Substitutions in a nanobody against a Sulfolobaceae RNA-binding protein

Target, an RNA-binding protein from Sulfolobaceae (possibly one domain of it): MSLRTKGIDAYGHMGWFTVHCRICNRSLRIGIDVVYKCPKCEKKYNAYFCEADKRTLKGKCPYCGSDLVPVI

Starting nanobody, numbered sequentially along the chain like the target: QVQLQESGGGLVQAGGSLRLSCAASGNFSSDNTMGWYRQAPGKEREFVASIFFNGYTVYADSVKGRFTISRDNAKNTVYLQMNSLKPEDTAVYYCAVLIDGHYGYDYSERYWGQGTQVTVSS

Predicted structure:
């Protein structure tokens, strides 16, 4: 199990975290991969999504219907 | 701790149908997401379908129109109706439940069943 937390990963000079897409469970590296989130549901449901599933969801959060936004 | 029990797998001819069931037990919140994933030999586990506590459903493109996910919240059970089956649907199908957690980031929020084999012959 990674020692990571959401946001910035202290392991590497690349500054990335790993989250999992809430739909497909694909590992996503914050700062490297294209990642979307629901700003309202991020903390409660770990509402992170890969680009493919952001497209499948038509850009809407499956929990609350808010627009998904990119994670910078 | 969450326990998942899949059933309904088997051998079926192409064009046929199967219905998978997965019962979840244990102490977890009702605002969970349940879903199905599959893994064919030599391939990575791939997403099939999920259903959220509010009834919202998501399907992989490869199964859309053929598979239907549903849930019975009173029984904590998720179903996958698989119609018009093709040989490429052959895989072990895994049930999963995703729950929220106080921490929000722990992989222990995802629980997996042991899998049920689906084999579609031509």
């Amino acid at each position: 199990m990674s020692l990571r937390t959401k946001g910035i990963d202290a392991y590497g000079h690349m500054g990335w975290f790993t989250v999992h897409c809430r739909i497909c469970n694909r590992s996503l590296r914050i700062g490297i991969d294209v990642v979307y989130k629901c700003p309202k549901c991020e903390k409660k449901y770990n509402a992170y999504f890969c680009e493919a599933d952001k497209r499948t969801l038509k850009g809407k959060c499956p929990y609350c219907g808010s627009d998904l936004v990119p994670v910078i | 701790q969450v326990q998942l029990q899949e059933s309904g797998g088997g051998l079926v001819q192409a064009g046929g149908s199967l219905r998978l069931s997965c019962a979840a037990s244990g102490n977890f919140s009702s605002d969970n997401t349940m879903g199905w994933y599959r893994q064919a030999p030599g391939k990575e586990r791939e997403f099939v379908a999920s259903i959220f506590f509010n009834g919202y459903t998501v399907y992989a493109d490869s199964v859309k129109g053929r598979f239907t996910i549903s849930r019975d919240n009173a029984k904590n059970t998720v179903y996958l109706q698989m119609n018009s089956l093709k040989p490429e649907d052959t895989a072990v199908y895994y049930c999963a439940v995703l729950i929220d957690g106080h921490y929000g980031y722990d992989y222990s929020e995802r629980y997996w069943g042991q899998g049920t084999q689906v084999t579609v012959s031509s």

All structures here were predicted, and every binding outcome was computed from their interfaces rather than measured.

Trial 1. H102Y replaced a CDR3 histidine that had no steady contact with the target. Computationally, the binder carrying H102Y bound unfavorably compared with the starting design, which remained the current lead. The tyrosine found no lasting partner either, so the contacts did not explain the decline.

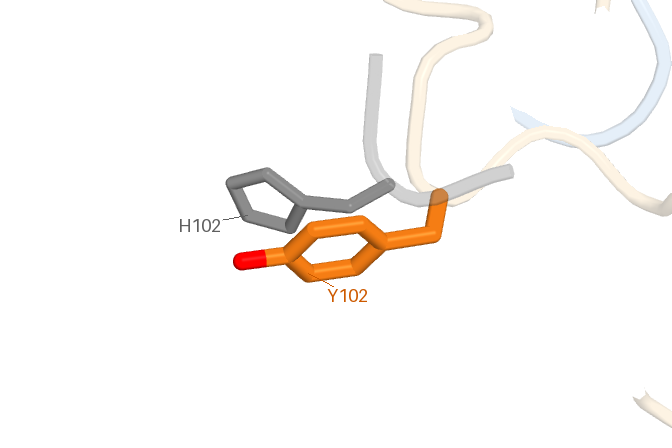
H102Y, with no target residue near enough to draw; close-ups show the old side chain in gray, the new one in orange and target residues in blue. In every panel, a dashed line is a polar contact in that particular model; the text goes by what most predictions agree on, which may be fewer bonds.

Trial 2. D31S in CDR1 was paired with Y107S in CDR3. D31 had formed a salt bridge with target K44 and both hydrogen-bonded to and rested against target Y45, while Y107 had no steady contact. The pair weakened predicted binding and was dropped. S31 only grazed Y45, and S107 made no lasting contact. Losing the charge pair and hydrogen bond was a plausible cause, although D31S was not tested alone.

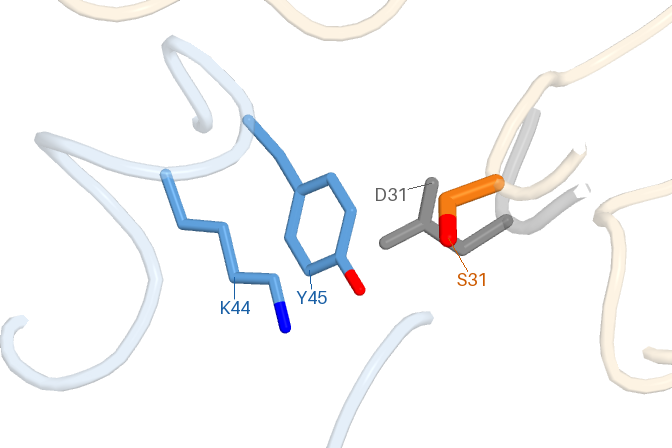
D31S beside target K44 and Y45.

Trial 3. Y56K changed a CDR2 tyrosine that lay against target L57 and P62. The Y56K variant was predicted to bind the target far worse, and it was discarded. It could not be placed reliably on the target. A flexible, charged lysine was likely a poor replacement for a flat ring on this nonpolar patch.

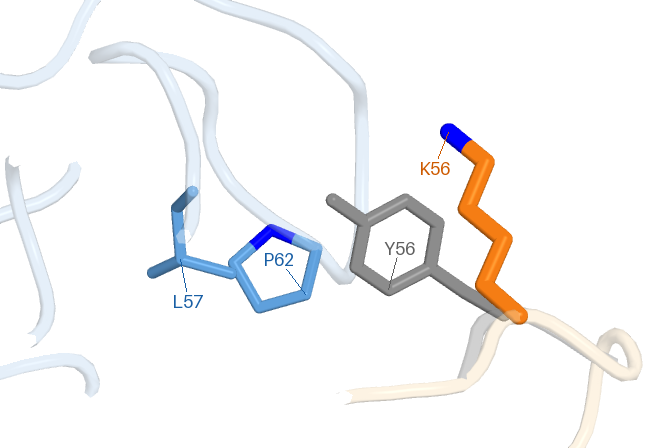
Y56K near target L57 and P62, with the variant laid onto the earlier design's pose.

Trial 4. S50N and N54F in CDR2 came with Y105T in CDR3. S50 had brushed target I23, N54 had hydrogen-bonded to the backbone of target P62 and Y63, and Y105 had no steady contact. Following these substitutions, predicted binding was greatly reduced, and the lead was unchanged. No dependable binding geometry emerged. Phenylalanine cannot reproduce the hydrogen bonds of an asparagine amide, making N54F a suspect, though its effect was not isolated.

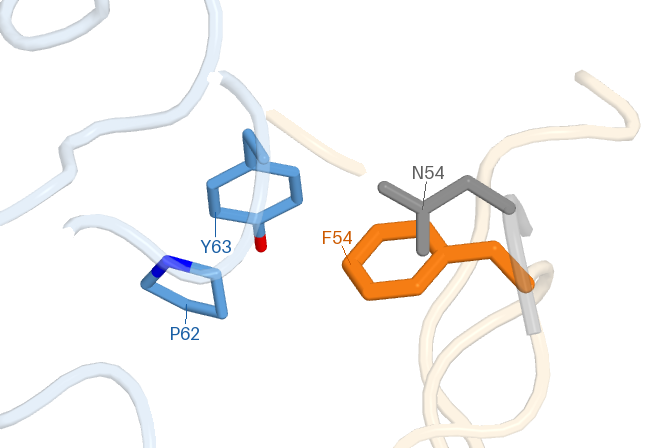
N54F beside target P62 and Y63.

Trial 5. F53P in CDR2 was combined with H102Y and D106Y in CDR3. F53 had rested on target Y45 and Y63, whereas H102 and D106 had no lasting partners. Swapping in all three left a stronger predicted binder, which became the current lead. P53 stayed against Y63, neither new tyrosine engaged the target steadily, and binder T33 gained a hydrogen bond to Y63. The compact, rigid proline may have helped CDR2 settle around Y63, but the credit belonged to the set, even though H102Y alone had been unfavorable.

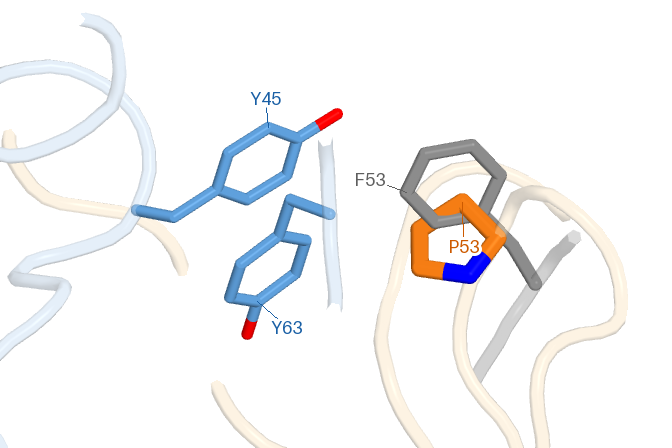
F53P with target Y45 and Y63.

Trial 6. I99L altered a CDR3 residue whose backbone hydrogen-bonded to target R22. In the computation, the binder carrying I99L compared favorably with the current lead and replaced it. L99 kept the backbone bond. Elsewhere, binder E109 came to rest against target N46, and binder R110 moved near the like-charged R22, hardly an advantage in itself. Moving the side-chain branch away from the backbone may have eased the fit of the loop, but the contacts gave no clear explanation.

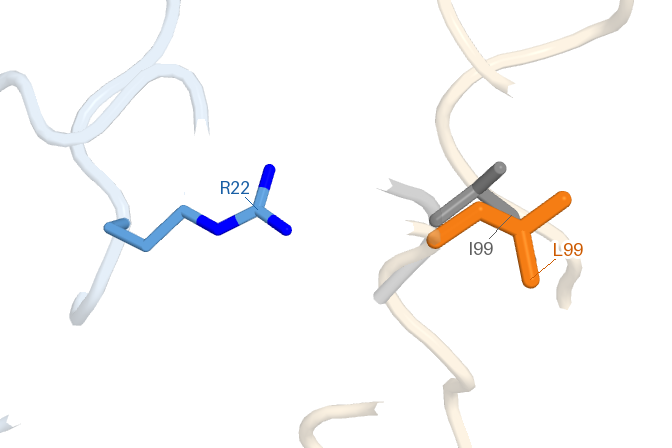
I99L next to target R22.

Trial 7. N54W and Y56M were made together in CDR2. N54 had hydrogen-bonded to the backbone of target P62 and Y63, and Y56 had leaned on P62. The pair sharply weakened predicted binding and was not kept. The model found no trustworthy placement for the binder. As in trial 4, a bulky aromatic had replaced the small amide at 54, and as in trial 3, the ring at 56 was gone; either could have been responsible.

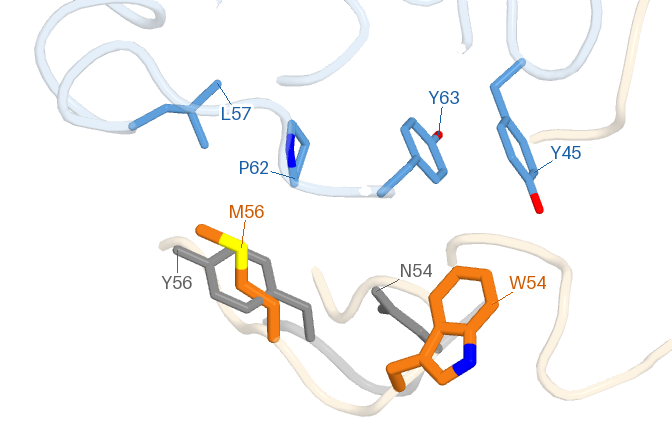
N54W and Y56M among target Y45, L57, P62 and Y63.

Trial 8. F52M in CDR2 was paired with L98I in CDR3. F52 had nestled against target I23, P62 and Y63, and L98 had lain against target R22. This variant was expected to bind much worse and was set aside. Its position on the target was uncertain. Both substitutions preserved hydrophobic character, which suggested that shape also mattered at one or both sites.

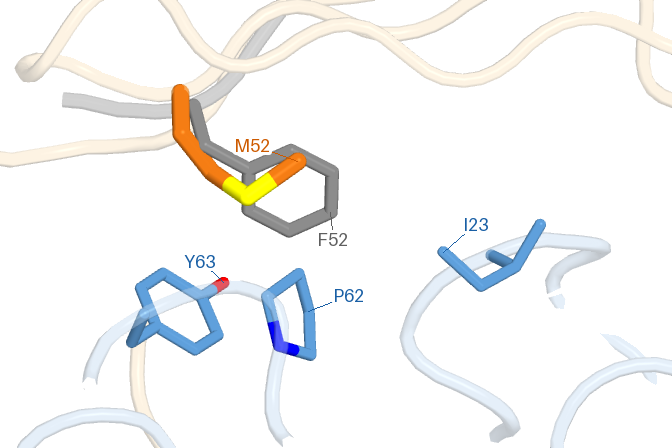
F52M near target I23, P62 and Y63, with the variant superposed on the earlier design's pose.

Trial 9. F52Y, L98Y and R110K were introduced together. F52 had contacted target I23, P62 and Y63, and L98 target R22. R110, in CDR3, had lain against target H20 and N25 and hydrogen-bonded to N25 and the C21 backbone, close to the positive charge of R22. Following these substitutions, computed binding fell steeply, and the lead stood. No reliable complex was predicted. An added hydroxyl at 52, extra bulk at 98 or the loss of arginine's broad hydrogen-bonding group could each have contributed.

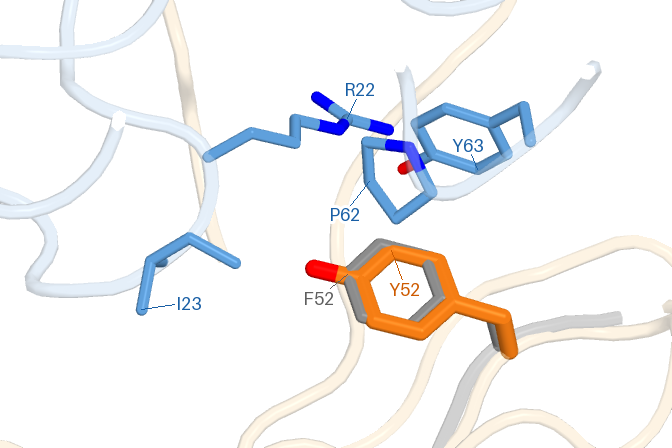
F52Y with target R22, I23, P62 and Y63, the variant laid onto the earlier design's pose.

Trial 10. L98V shortened the CDR3 leucine that rested against target R22. Swapping in L98V left a far weaker predicted binder, so leucine was retained. The variant had no well-defined binding position. This single substitution showed that position 98 was sensitive in its own right. Leucine's reach and shape probably suited the nonpolar stem of R22, and the substitutions at 98 might therefore have been enough to account for trials 8 and 9.

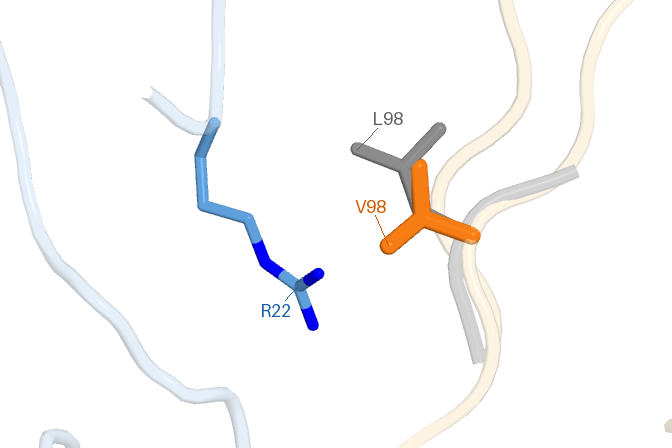
L98V next to target R22.

Trial 11. D31P in CDR1 was combined with D100A in CDR3. D31 had held its salt bridge to target K44 and its hydrogen bond and close contact with target Y45, which D100 also touched. Computationally, the binder carrying both compared very unfavorably with the current lead and was dropped. It could not be docked with any certainty. Removing two acidic groups near target K44 and R22 may have cost electrostatic attraction, and proline may also have distorted CDR1.

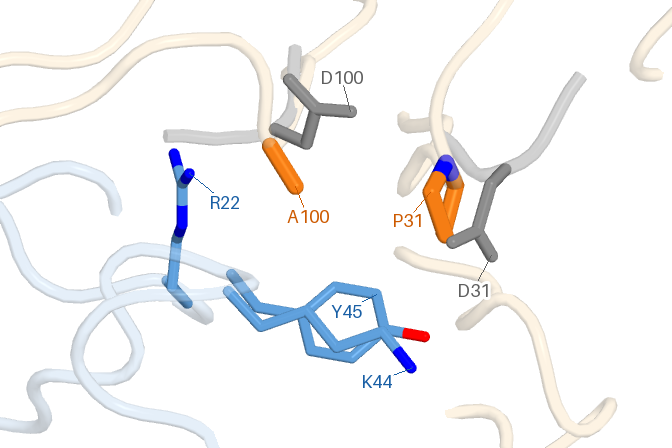
D100A and D31P with target R22, K44 and Y45.

Trial 12. L99W, G101T and Y105Q all fell in CDR3. The L99 backbone had hydrogen-bonded to target R22, the G101 backbone to the backbone of target K44, and Y105 had no steady contact. Together they greatly weakened predicted binding and were discarded. The modelled placement was unreliable. Backbone hydrogen bonds require close approach, which a large indole at 99 or a branched side chain at 101 could have obstructed.

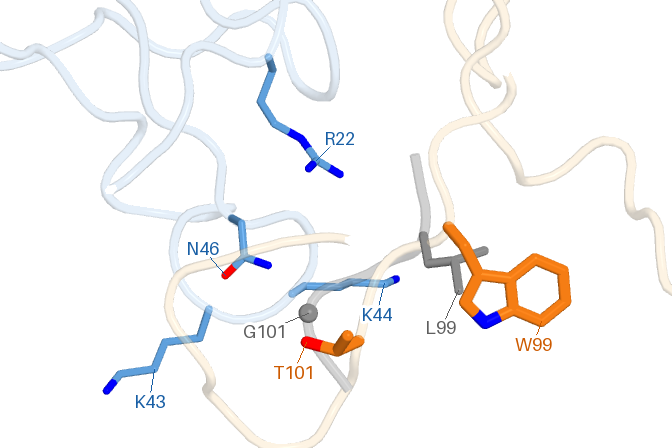
G101T and L99W near target R22, K43, K44 and N46.

Trial 13. G104D and E109S were paired in CDR3. G104 had no lasting contact, while E109 had formed a salt bridge with target R22 and rested against target N46. The variant was predicted to bind better, and it became the current lead. D104 just reached N46, and S109 lightly brushed target H20, R22 and N25. Binder R110 gained a hydrogen bond to the R22 backbone, while binder D31 lost its contacts with target K44 and Y45. The gain came despite those lost salt bridges, perhaps because CDR3 reseated around R22; neither substitution was tested alone.

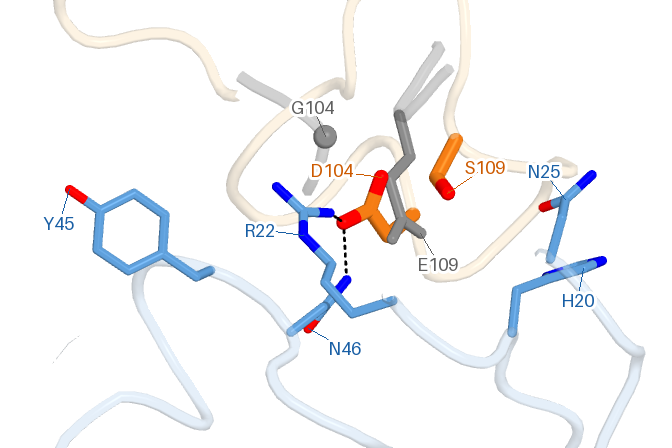
E109S and G104D with target H20, R22, N25, Y45 and N46.

Trial 14. D100Y and G101Y changed adjacent CDR3 residues. In the current lead, D100 formed a salt bridge with target R22 and touched target Y45, while the G101 backbone hydrogen-bonded to target N46 and the K44 backbone. Following the two substitutions, predicted binding was much reduced, and both were rejected. The binder shifted on the target, with Y100 lying against K44 and Y45 and Y101 making no steady contact. The new ring contacts apparently could not make up for the lost salt bridge and backbone bonds.

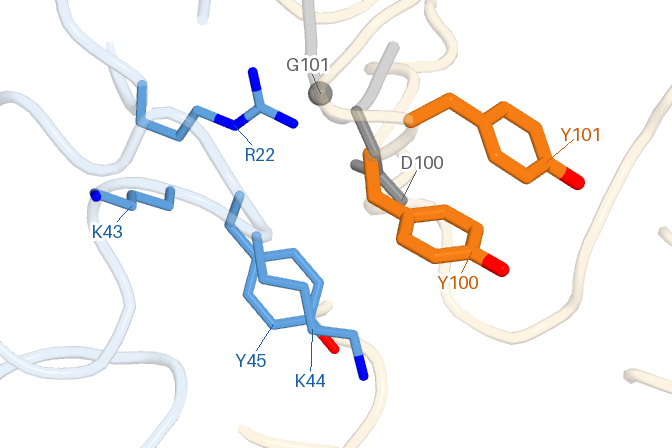
D100Y and G101Y near target R22, K43, K44 and Y45.

Trial 15. P53R replaced the CDR2 proline, which by then sat against both target Y45 and Y63. Swapping in P53R left a much weaker predicted binder, and proline stayed. R53 only skimmed Y45, and binder N54 lost its hydrogen bond to the Y63 backbone. Since phenylalanine and proline had both supported that bond, the site likely favored a nonpolar ring over a long, charged chain.

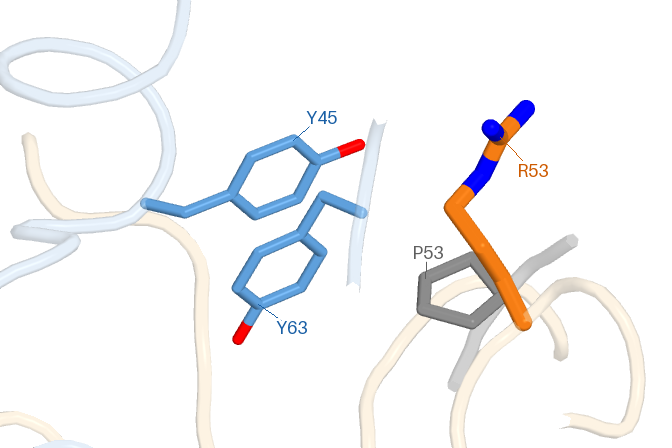
P53R with target Y45 and Y63.

Trial 16. Y56F removed the hydroxyl from the CDR2 tyrosine resting on target P62. Computationally, the binder carrying Y56F bound comparably to the current lead, which was kept. F56 made the same contact with P62. Together with the result for lysine, this suggested that the ring did the work and the hydroxyl was dispensable.

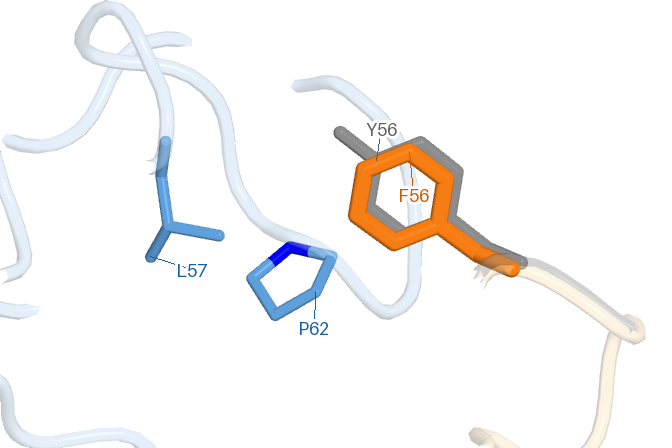
Y56F beside target L57 and P62.

Trial 17. Y59Q changed a CDR2 residue with no steady target contact. Y59Q had essentially no effect on predicted binding and was not carried forward. Q59 also stayed clear of the target, consistent with a position outside the interface.

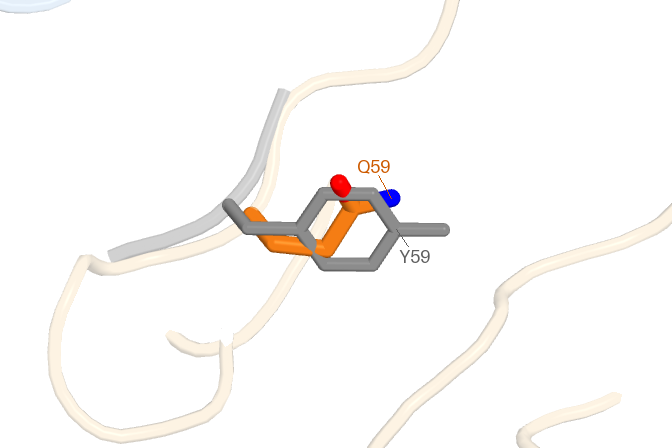
Y59Q, with no target residue close enough to draw.

Trial 18. F52Y in CDR2 was combined with L98G in CDR3. F52 had lain against target I23, P62 and Y63, and L98 against target R22. The variant was predicted to bind far worse and was discarded. No credible binding arrangement was found. Glycine removed the side chain that had covered R22, which, given L98V, could have been sufficient. The effect of F52Y itself remained unresolved.

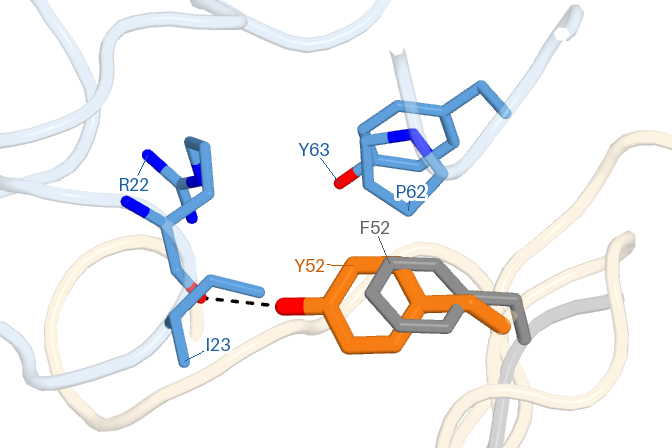
F52Y with target R22, I23, P62 and Y63.

The best design overall was the lead from trial 13, carrying F53P, I99L, H102Y, G104D, D106Y and E109S. It was predicted to bind far better than the starting nanobody, with a confidently modelled interface.

Final sequence: QVQLQESGGGLVQAGGSLRLSCAASGNFSSDNTMGWYRQAPGKEREFVASIFPNGYTVYADSVKGRFTISRDNAKNTVYLQMNSLKPEDTAVYYCAVLLDGYYDYYYSSRYWGQGTQVTVSS

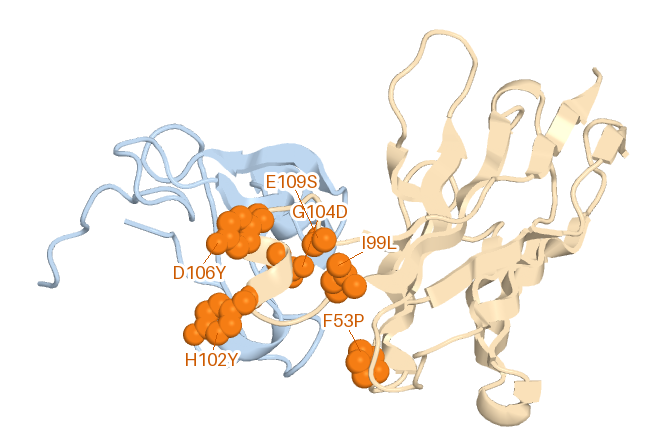
The whole final complex, with the target in pale blue, the binder in pale orange and the side chains that differ from the start as orange spheres.

Against this target, the predictions favored a largely nonpolar surface over target I23, C24, P62 and Y63. Binder F52, F47, V58 and Y37 supplied it, along with an aromatic ring at 56, either tyrosine or phenylalanine, and proline at 53 against target Y45 and Y63. Hydrogen bonds bordered this patch, from binder N54 to the target P62 and Y63 backbone, T33 to Y63, and Y37 to the I23 backbone.

Around target R22, the favored CDR3 had leucine at 98 for shape, leucine at 99 with its backbone bond, and aspartate at 100 for the salt bridge. Glycine at 101 lay close enough to bond with target K44 and N46, and arginine at 110 bonded to target N25 and the C21 and R22 backbone. Binder Y105 against target F17 and a backbone bond from Y107 to target H20 extended the interface. The salt bridges from binder D31 and E109 were not needed in the final model.

The predictions most clearly disfavored long, positively charged side chains at binder positions 53 and 56, and shortening L98 to valine. They also argued against bulky aromatics at 54 and 99–101 and against replacing F52, D100, G101 or R110, although that evidence came only from combined substitutions.